The target is the dual adapter for phosphotyrosine and 3-phosphotyrosine and 3-phosphoinositide, or one domain of it. The site is mostly helical, formed by a stretch at the start of the chain and another near its end.

Target sequence: FWASLGAFLFQLGTKEGYLTKQGGLVKTWKTRWFTLHRNELKYFKDQMSPEPIRILDLTECSAVQFDYSQERVNCFCLVFPFRTFYLCAKTGVEADEWIKILRWKLSQIRKQLDQREGTIRSRSFIFK

The binder is a nanobody, starting from this sequence: EVQLQASGGGFVQPGGSLRLSCAASGATSDFSVSGWFRQAPGKEREFVSAILSFLPSSHYYADSVKGRFTISRDNSKNTVYLQMNSLRAEDTATYYCAWIPLDDIYSLPIYWGQGTQVTVSS

Predicted complex (target, then binder):
């Protein structure tokens, strides 16, 4: 039972696929292969690339938002303290699914942080 | 109160097909998993397939059923289906539907339906 459940839980909340991303220095649009595992969003030159161009730590991401400011459709953005990433999916369904799973990840991260803040506050009280 | 009603089991020959249904009531969460587990005689209950309520394209399958089983969901009826094709003797088991709220993945309560028997024999 636990081995089978563990295999399912390992797969839970994973997603991968191509998204078109705005570049950092040169604001051109590049198609990248994205993978989501645990709290890491990685992107690669393509699906066959062995090393990611970048690994994004979702614990640093504050928001996932629809982006209607681009001349491209099906766009959303990921807000980080150091940079906002602008992404566009091929279809509206894909964009919606990416937004939903990323927002769900952020909600789980926030819930865990709130629990840790509560625990720290309780421990502080005890050591006073 | 969460209640799950599983149905659609039966007796079928190898290579045959069956469709299981699981109707849920009281399963209220914006983020949840609906899925199927099975338990053969003398074995532990094992994962079969699952679908996320908020990502209908996110389908999960045990390796042993990939390509043969298909999970789907009718949101209007709050019902999950398992289409089982190319059935084999090793698929013989009691099939349980499950609902798992994902509000806190560190707690992960599992709500079980009653089992429905699937028997694959010549």
């Amino acid at each position: 039972f636990w081995a089978s459940l563990g295999a399912f839980l390992f797969q839970l909340g994973t997603k991968e696929g191509y998204l078109t991303k705005q570049g950092g220095l040169v604001k051109t649009w590049k198609t990248r292969w994205f993978t989501l595992h645990r709290n890491e969003l990685k992107y690669f030159k393509d699906q066959m690339s062995p090393e990611p161009i970048r690994i994004l730590d979702l614990t640093e991401c504050s928001a996932v938002q629809f982006d209607y400011s681009q001349e491209r459709v099906n766009c959303f953005c990921l807000v980080f303290p150091f940079r906002t990433f602008y992404l566009c999916a091929k279809t509206g369904v894909e964009a919606d699914e990416w937004i939903k799973i990323l927002r769900w990840k952020l909600s789980q991260i926030r819930k865990q942080l709130d629990q840790r803040e509560g625990t720290i506050r309780s421990r502080s009280f005890i050591f006073k | 109160e969460v209640q799950l009603q599983a149905s659609g089991g039966g007796f079928v020959q190898p290579g045959g097909s069956l469709r299981l249904s699981c109707a849920a009531s009281g399963a209220t969460s914006d983020f949840s998993v609906s899925g199927w587990f099975r338990q053969a005689p003398g074995k532990e209950r094992e994962f079969v397939s699952a679908i996320l309520s908020f990502l209908p394209s996110s389908h999960y399958y045990a390796d042993s059923v990939k390509g043969r089983f298909t999970i789907s969901r009718d949101n209007s009826k709050n019902t999950v289906y398992l289409q089982m094709n190319s059935l084999r003797a090793e698929d013989t088991a009691t099939y349980y539907c499950a609902w798992i709220p994902l509000d806190d993945i560190y707690s992960l309560p599992i709500y079980w339906g009653q089992g429905t028997q699937v028997t694959v024999s010549s």

All structures and binding effects here are inferred by computation, not observed in experiments. Each trial changes the reference, meaning the best design so far. Residues belong to the nanobody unless marked as the target's, and numbering is sequential along each chain rather than by an antibody scheme.

## Trial 1

Q: Phe54 in CDR2 packs against target Lys100, Ile101 and Trp104, while Asp104 in CDR3 touches target Lys111 and hydrogen-bonds to target Gln115. What happens with tyrosine in place of Phe54 and asparagine in place of Asp104?

A: Predicted binding is about the same, so the reference stays. Tyr54 meets target Glu97 instead, and Asn104 keeps only the Lys111 contact. Phe31 picks up target Lys100 and Ile101, perhaps compensating.

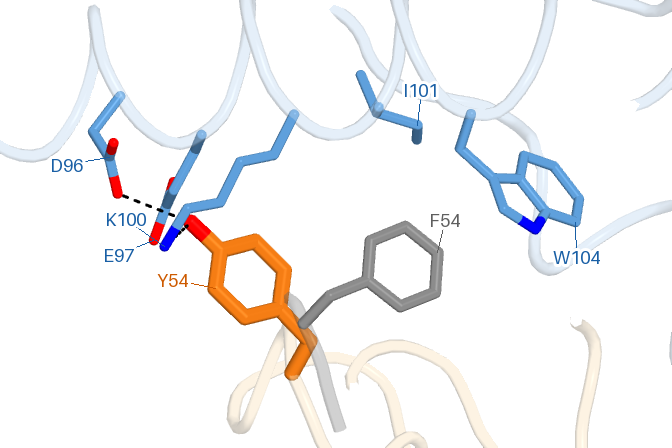
Tyrosine in place of Phe54 near target Glu97, Lys100 and Trp104, with the old side chain gray, the new one orange and target residues blue. Dashes in these pictures mark polar contacts in a single prediction; a bond that most other predictions lack is treated as absent in the text.

## Trial 2

Q: Ser57 hydrogen-bonds to target Glu97, and the Asp103 backbone to target Gln108 and Lys111. How do glycine in place of Ser57 and glutamate in place of Asp103 fare?

A: The pair is predicted to weaken binding. No reliable pose emerges, so losing the serine hydroxyl is only a possible cause.

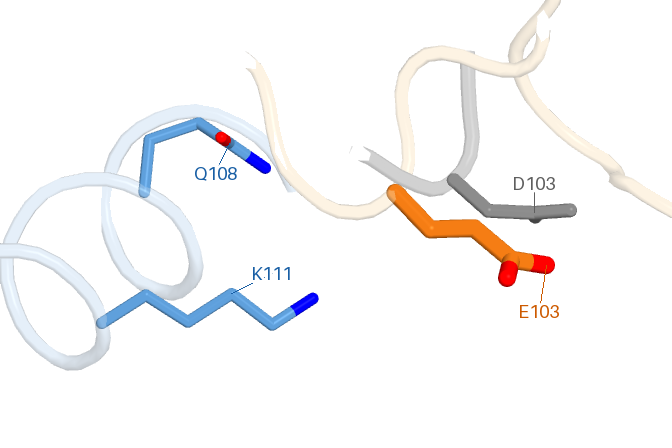
Glutamate in place of Asp103, with target Gln108 and Lys111.

## Trial 3

Q: In CDR1, Phe31 rests on target Trp104 and Val33 on target Phe8. What comes of tryptophan in place of Phe31 and alanine in place of Val33?

A: This design is predicted to improve binding and becomes the reference. Trp31 reaches target Arg103 as well as Trp104, Ala33 still touches Phe8, and Leu52 gains target Leu12. A broader ring beside a smaller neighbour may fit the helices better.

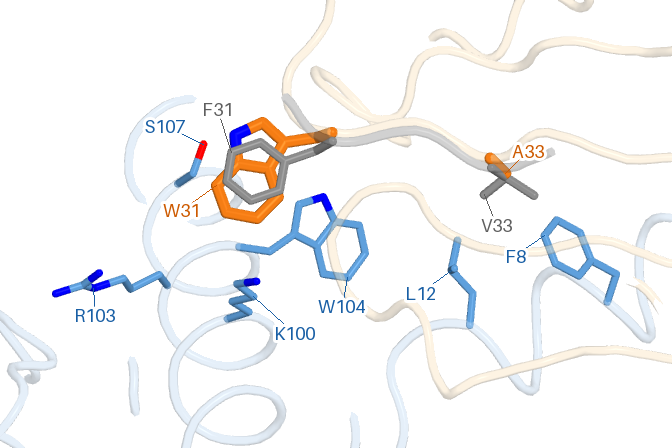
Tryptophan in place of Phe31 and alanine in place of Val33, with target Phe8, Arg103 and Trp104.

## Trial 4

Q: Leu102 packs against target Leu12 and Trp104, its backbone bonding to target Trp104 and Gln108. Tyr106 touches and hydrogen-bonds to target Gln112. What about arginine in place of Leu102 and asparagine in place of Tyr106?

A: Together they are predicted to impair binding. Neither holds a steady contact, and the nanobody shifts. A charged side chain probably suits leucine's greasy patch poorly.

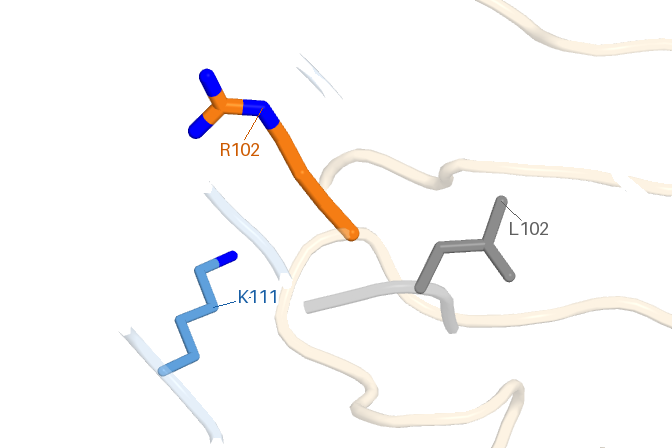
Arginine in place of Leu102 near target Lys111, with the old binder overlaid on the new pose.

## Trial 5

Q: In CDR2, Phe54 lies against target Lys100 and Trp104, and Leu55 against target Glu97 and Ile101. What does methionine in place of each do?

A: It is predicted to weaken binding. Met55 keeps leucine's partners, but Met54 only grazes Lys100. Hydrogen bonds from CDR3 to target Gln108 and Gln115 also disappear, so the cost may extend beyond CDR2.

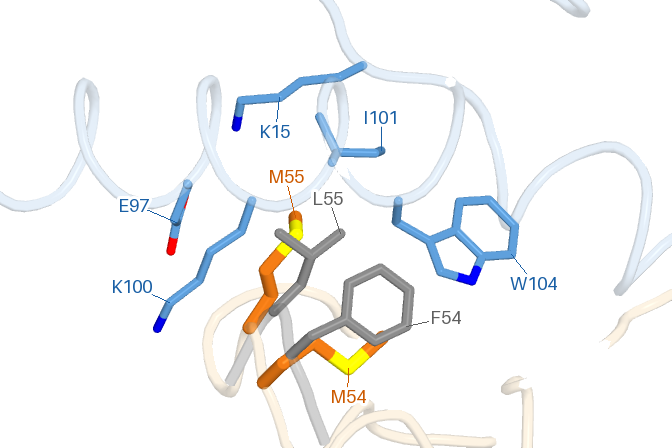
Methionine in place of Phe54 and Leu55, with target Glu97, Lys100, Ile101 and Trp104.

## Trial 6

Q: Ser58 brushes target Glu97, Leu102 packs against target Leu12 and Trp104, the Asp103 backbone bonds to target Gln108, and Tyr106 bonds to target Gln112. What follows from aspartate in place of Ser58, valine in place of Leu102, tyrosine in place of Asp103 and phenylalanine in place of Tyr106?

A: The set is predicted to impair binding. Although the Tyr103 backbone adds a bond to target Lys111, Asp58 brings negative charge near Glu97, Val102 stops packing against Trp104, and Phe106 lacks the hydroxyl for Gln112. Any of these three could contribute.

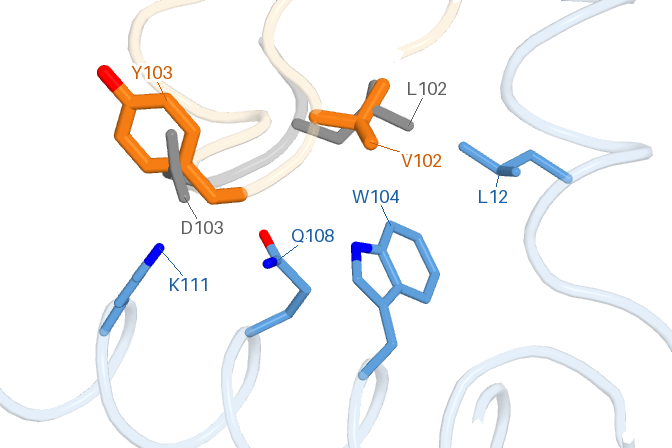
Valine in place of Leu102 and tyrosine in place of Asp103, with target Leu12, Trp104, Gln108 and Lys111.

## Trial 7

Q: Ser57, Asp104 and Tyr106 hydrogen-bond to target Glu97, Gln115 and Gln112 respectively, while Ile100 grazes target Phe8. What results from aspartate in place of Ser57, alanine in place of Ile100, tyrosine in place of Asp104 and asparagine in place of Tyr106?

A: This combination is predicted to weaken binding greatly, and its pose is too uncertain to read. Replacing several hydrogen-bonding side chains at once may be costly, and Asp57 could repel Glu97.

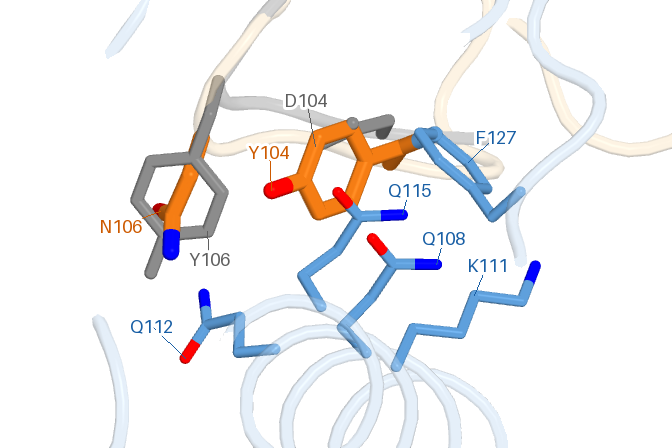
Tyrosine in place of Asp104 and asparagine in place of Tyr106, with target Lys111, Gln112 and Gln115.

## Trial 8

Q: Trp31 packs against target Arg103 and Trp104, while Ser34 has no lasting target contact. How do phenylalanine in place of Trp31 and methionine in place of Ser34 compare?

A: Little difference in binding is predicted, and the reference is kept. Phe31 retains Trp104, while Met34 makes no steady contact. Either aromatic ring seems workable at 31.

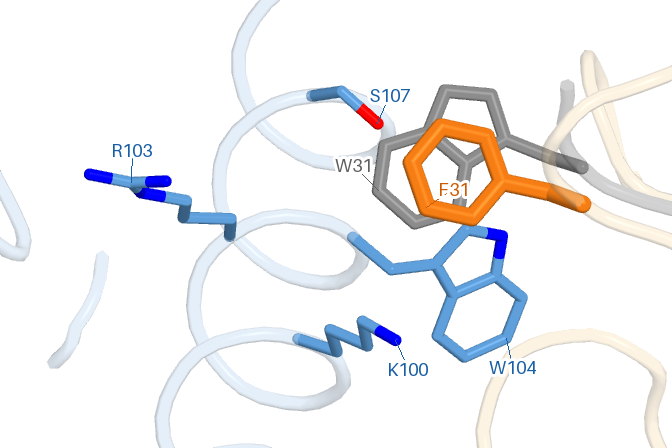
Phenylalanine in place of Trp31, with target Arg103 and Trp104.

## Trial 9

Q: Ala50 touches target Phe8, Leu52 target Leu12, and Leu55 target Glu97 and Ile101, while Ser57 bonds to that glutamate. What happens with isoleucine in place of Ala50, valine in place of Leu52, phenylalanine in place of Leu55 and tyrosine in place of Ser57?

A: The reshaped CDR2 is predicted to impair binding. Ile50 and Val52 both meet Phe8, Phe55 loses Ile101, and Tyr57 loses Glu97. The pose shifts and framework Phe47 leaves Phe8, possibly because of the added bulk.

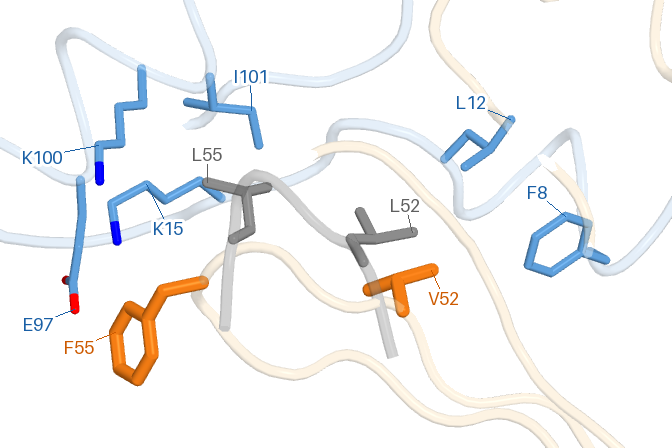
Phenylalanine in place of Leu55 and valine in place of Leu52, with target Phe8, Leu12, Glu97 and Ile101.

## Trial 10

Q: Ser34 has no steady target partner, and Asp104 hydrogen-bonds to target Gln115. What do methionine in place of Ser34 and asparagine in place of Asp104 achieve?

A: They are predicted to strengthen binding, and both enter the reference. Asn104 trades the Gln115 bond for packing against target Lys111, while Met34 holds no target contact. Each appeared earlier in a neutral pair, and the contacts do not clearly explain the gain.

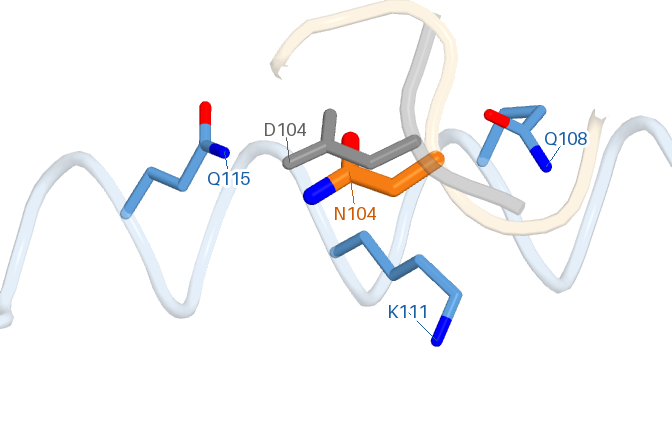
Asparagine in place of Asp104, with target Gln108, Lys111 and Gln115.

## Trial 11

Q: Asp30 makes no steady target contact, whereas Phe54 packs against target Lys100 and Trp104. What about glutamate in place of Asp30 and alanine in place of Phe54?

A: Binding is predicted to stay much the same, leaving the reference in place. Both new residues just brush Lys100. Trp31 and Leu55 now pack against that lysine, and Trp31 against target Ile101, which may offset the missing ring.

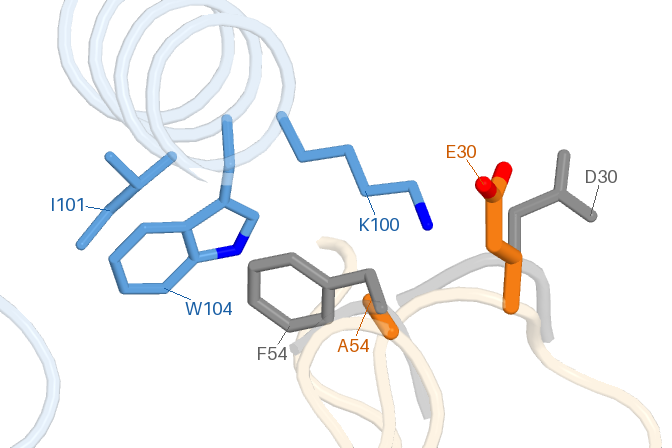
Alanine in place of Phe54 and glutamate in place of Asp30, with target Lys100, Ile101 and Trp104.

## Trial 12

Q: Pro56 grazes target Glu97, Ile100 grazes target Phe8, Asn104 touches target Lys111, and Pro109 has no steady partner. What comes of alanine in place of Pro56, leucine in place of Ile100, glutamate in place of Asn104 and leucine in place of Pro109?

A: These changes are predicted to weaken binding. Their own contacts are unchanged, but Ala33 loses target Phe8 and Leu108 loses target Leu9. Removing prolines may loosen the loops.

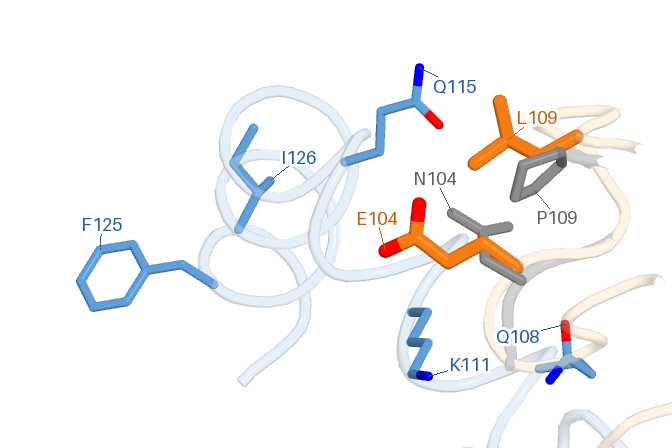
Glutamate in place of Asn104 and leucine in place of Pro109, with target Gln108, Lys111 and Gln115.

## Trial 13

Q: Leu102 sits against target Leu12 and Trp104, and Asn104 against target Lys111. How do asparagine in place of Leu102 and proline in place of Asn104 fare?

A: The pair is predicted to impair binding severely. Both positions lose their contacts, the pose moves, and Trp31 leaves target Trp104. Polar asparagine probably cannot replace leucine's packing, and proline may distort CDR3.

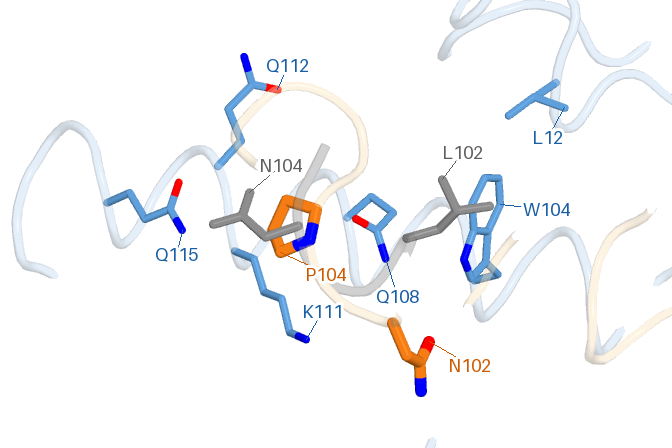
Asparagine in place of Leu102 and proline in place of Asn104, with target Leu12, Trp104 and Lys111.

## Trial 14

Q: Phe54 contacts target Lys100 and Trp104, and the Asp103 backbone bonds to target Gln108. What follows from leucine in place of Phe54 and glycine in place of Asp103?

A: This is predicted to weaken binding. Leu54 only skims Lys100, and Gly103 keeps the backbone bond. Since trial 11 tolerates losing the ring, glycine's flexibility is a plausible but unproven cause.

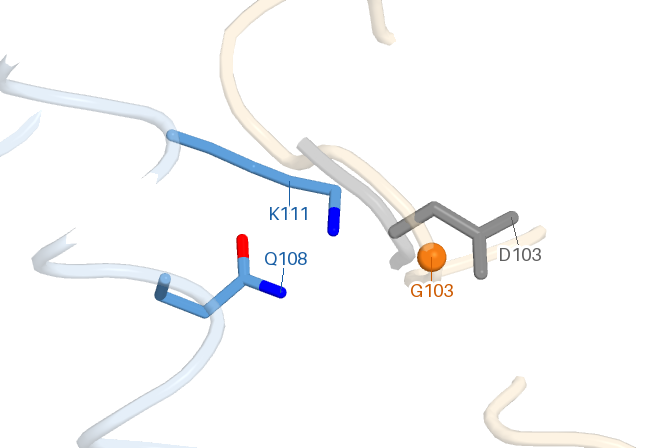
Glycine in place of Asp103, with target Gln108 and Lys111.

## Trial 15

Q: Trp31 packs against target Trp104 and Ser107, and Ile105 against target Trp104 and Gln108. What happens with aspartate in place of Trp31 and tyrosine in place of Ile105?

A: Together they are predicted to impair binding. Asp31 keeps only Trp104, while Tyr105 exchanges it for target Leu12. The target's tryptophan probably ends up less well covered by nonpolar side chains.

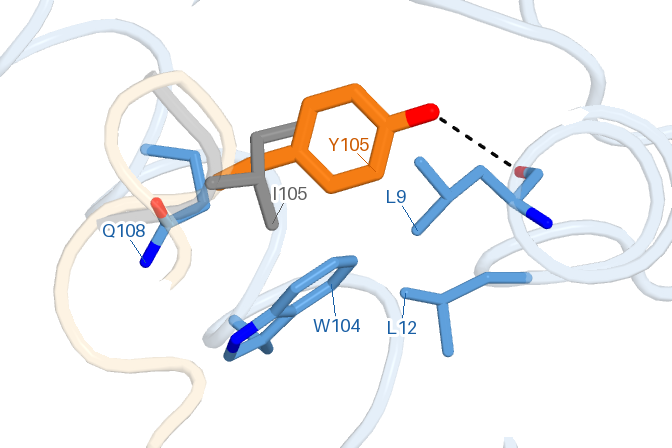
Tyrosine in place of Ile105, with target Leu12, Trp104 and Gln108.

## Trial 16

Q: Phe54 packs against target Lys100 and Trp104, while Asp30, Ser58 and Pro101 have no steady target contacts. What results from glutamate in place of Asp30, alanine in place of Phe54, alanine in place of Ser58 and asparagine in place of Pro101?

A: The set is predicted to improve binding and is carried forward whole. The Ala54 backbone bonds to Lys100, Glu30 brushes it, and Trp31 and Leu55 pack against it. Only Ala58 and Asn101 distinguish this from trial 11. Neither holds a target contact, so they may act through loop shape.

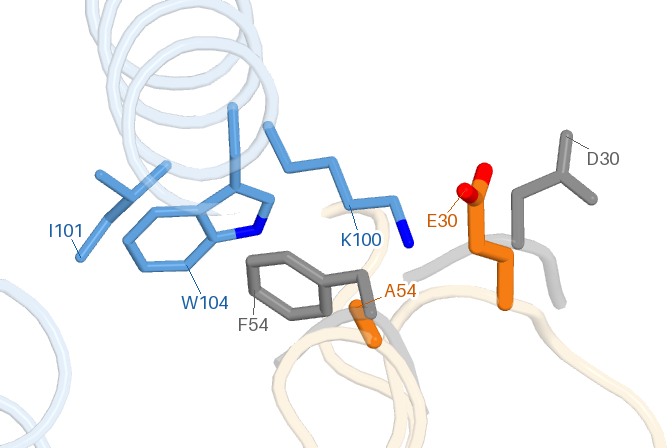
Alanine in place of Phe54 and glutamate in place of Asp30, beside target Lys100, Ile101 and Trp104.

## Trial 17

Q: Ala33 touches target Phe8, and the Asp103 backbone bonds to target Gln108 and Lys111. What do phenylalanine in place of Ala33 and lysine in place of Asp103 bring?

A: They are predicted to weaken binding, despite a new salt bridge from Glu30 to target Lys100. Lys103 loses the Lys111 bond. Phe33 still meets Phe8, but packing elsewhere against target Leu5 and Leu9 is lost, perhaps through crowding.

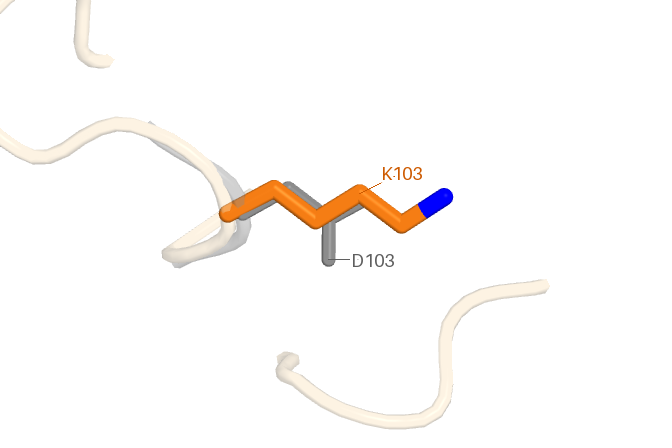
Lysine in place of Asp103, with no target residue near enough to draw.

## Trial 18

Q: Pro56 skims target Glu97, while Leu102 packs against target Leu12 and bonds through its backbone to target Trp104. What about asparagine in place of Pro56 and tryptophan in place of Leu102?

A: The pair is predicted to impair binding sharply. Asn56 still skims Glu97 and Trp102 adds packing against Trp104, but Trp31 loses target Ile101, and Ala54 and Leu55 lose target Lys100. The larger ring or the missing proline may displace these loops.

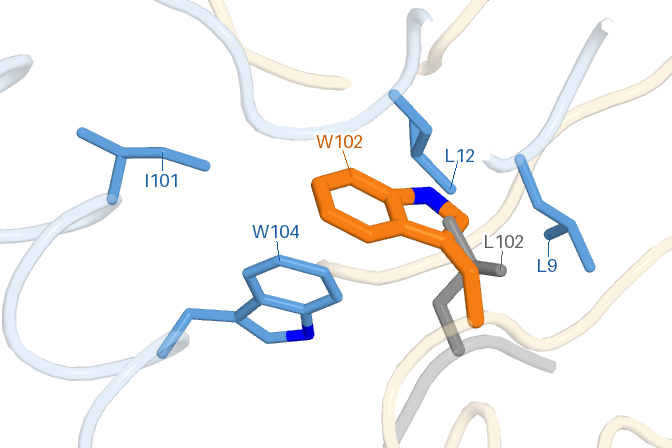
Tryptophan in place of Leu102, with target Leu9, Leu12, Ile101 and Trp104.

## What the target wants

The best design comes from trial 16 and includes the changes from trials 3 and 10. It is predicted to bind far more strongly than the start, with a confidently modelled interface.

Final sequence: EVQLQASGGGFVQPGGSLRLSCAASGATSEWSAMGWFRQAPGKEREFVSAILSALPSAHYYADSVKGRFTISRDNSKNTVYLQMNSLRAEDTATYYCAWINLDNIYSLPIYWGQGTQVTVSS

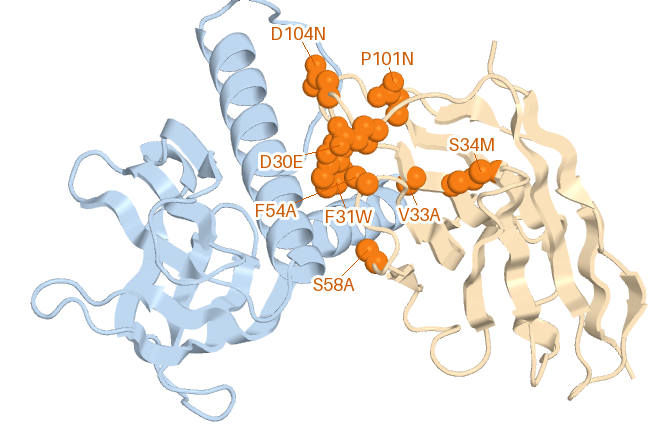
The final complex, with the target pale blue, the nanobody pale orange and side chains that differ from the start as orange spheres.

The predictions favor nonpolar cover for target Phe1, Leu5, Phe8, Leu9 and Leu12. It comes from framework Phe37, Phe47, Tyr60 and Trp112, small side chains at 33 and 50, and Leu52, Leu102, Leu108 and Ile110. Around target Lys100, Ile101 and Trp104, they favor an aromatic residue at 31, Leu55 and Ile105, while alanine suffices at 54.

At the polar edges, they favor Ser57 for target Glu97, Asp103 with its backbone facing target Gln108 and Lys111, Asn104 against that lysine, and Tyr106 for target Gln112. Met34, Ala58 and Asn101 accompany predicted gains without steady target contacts.

Every trial replacing Ser57, Leu102, Asp103 or Tyr106 is predicted to weaken binding. The predictions also argue against acidic residues near target Glu97, added bulk near target Phe8, and removing Pro56 or Pro109. Because changes always come in groups, each of these preferences remains an inference.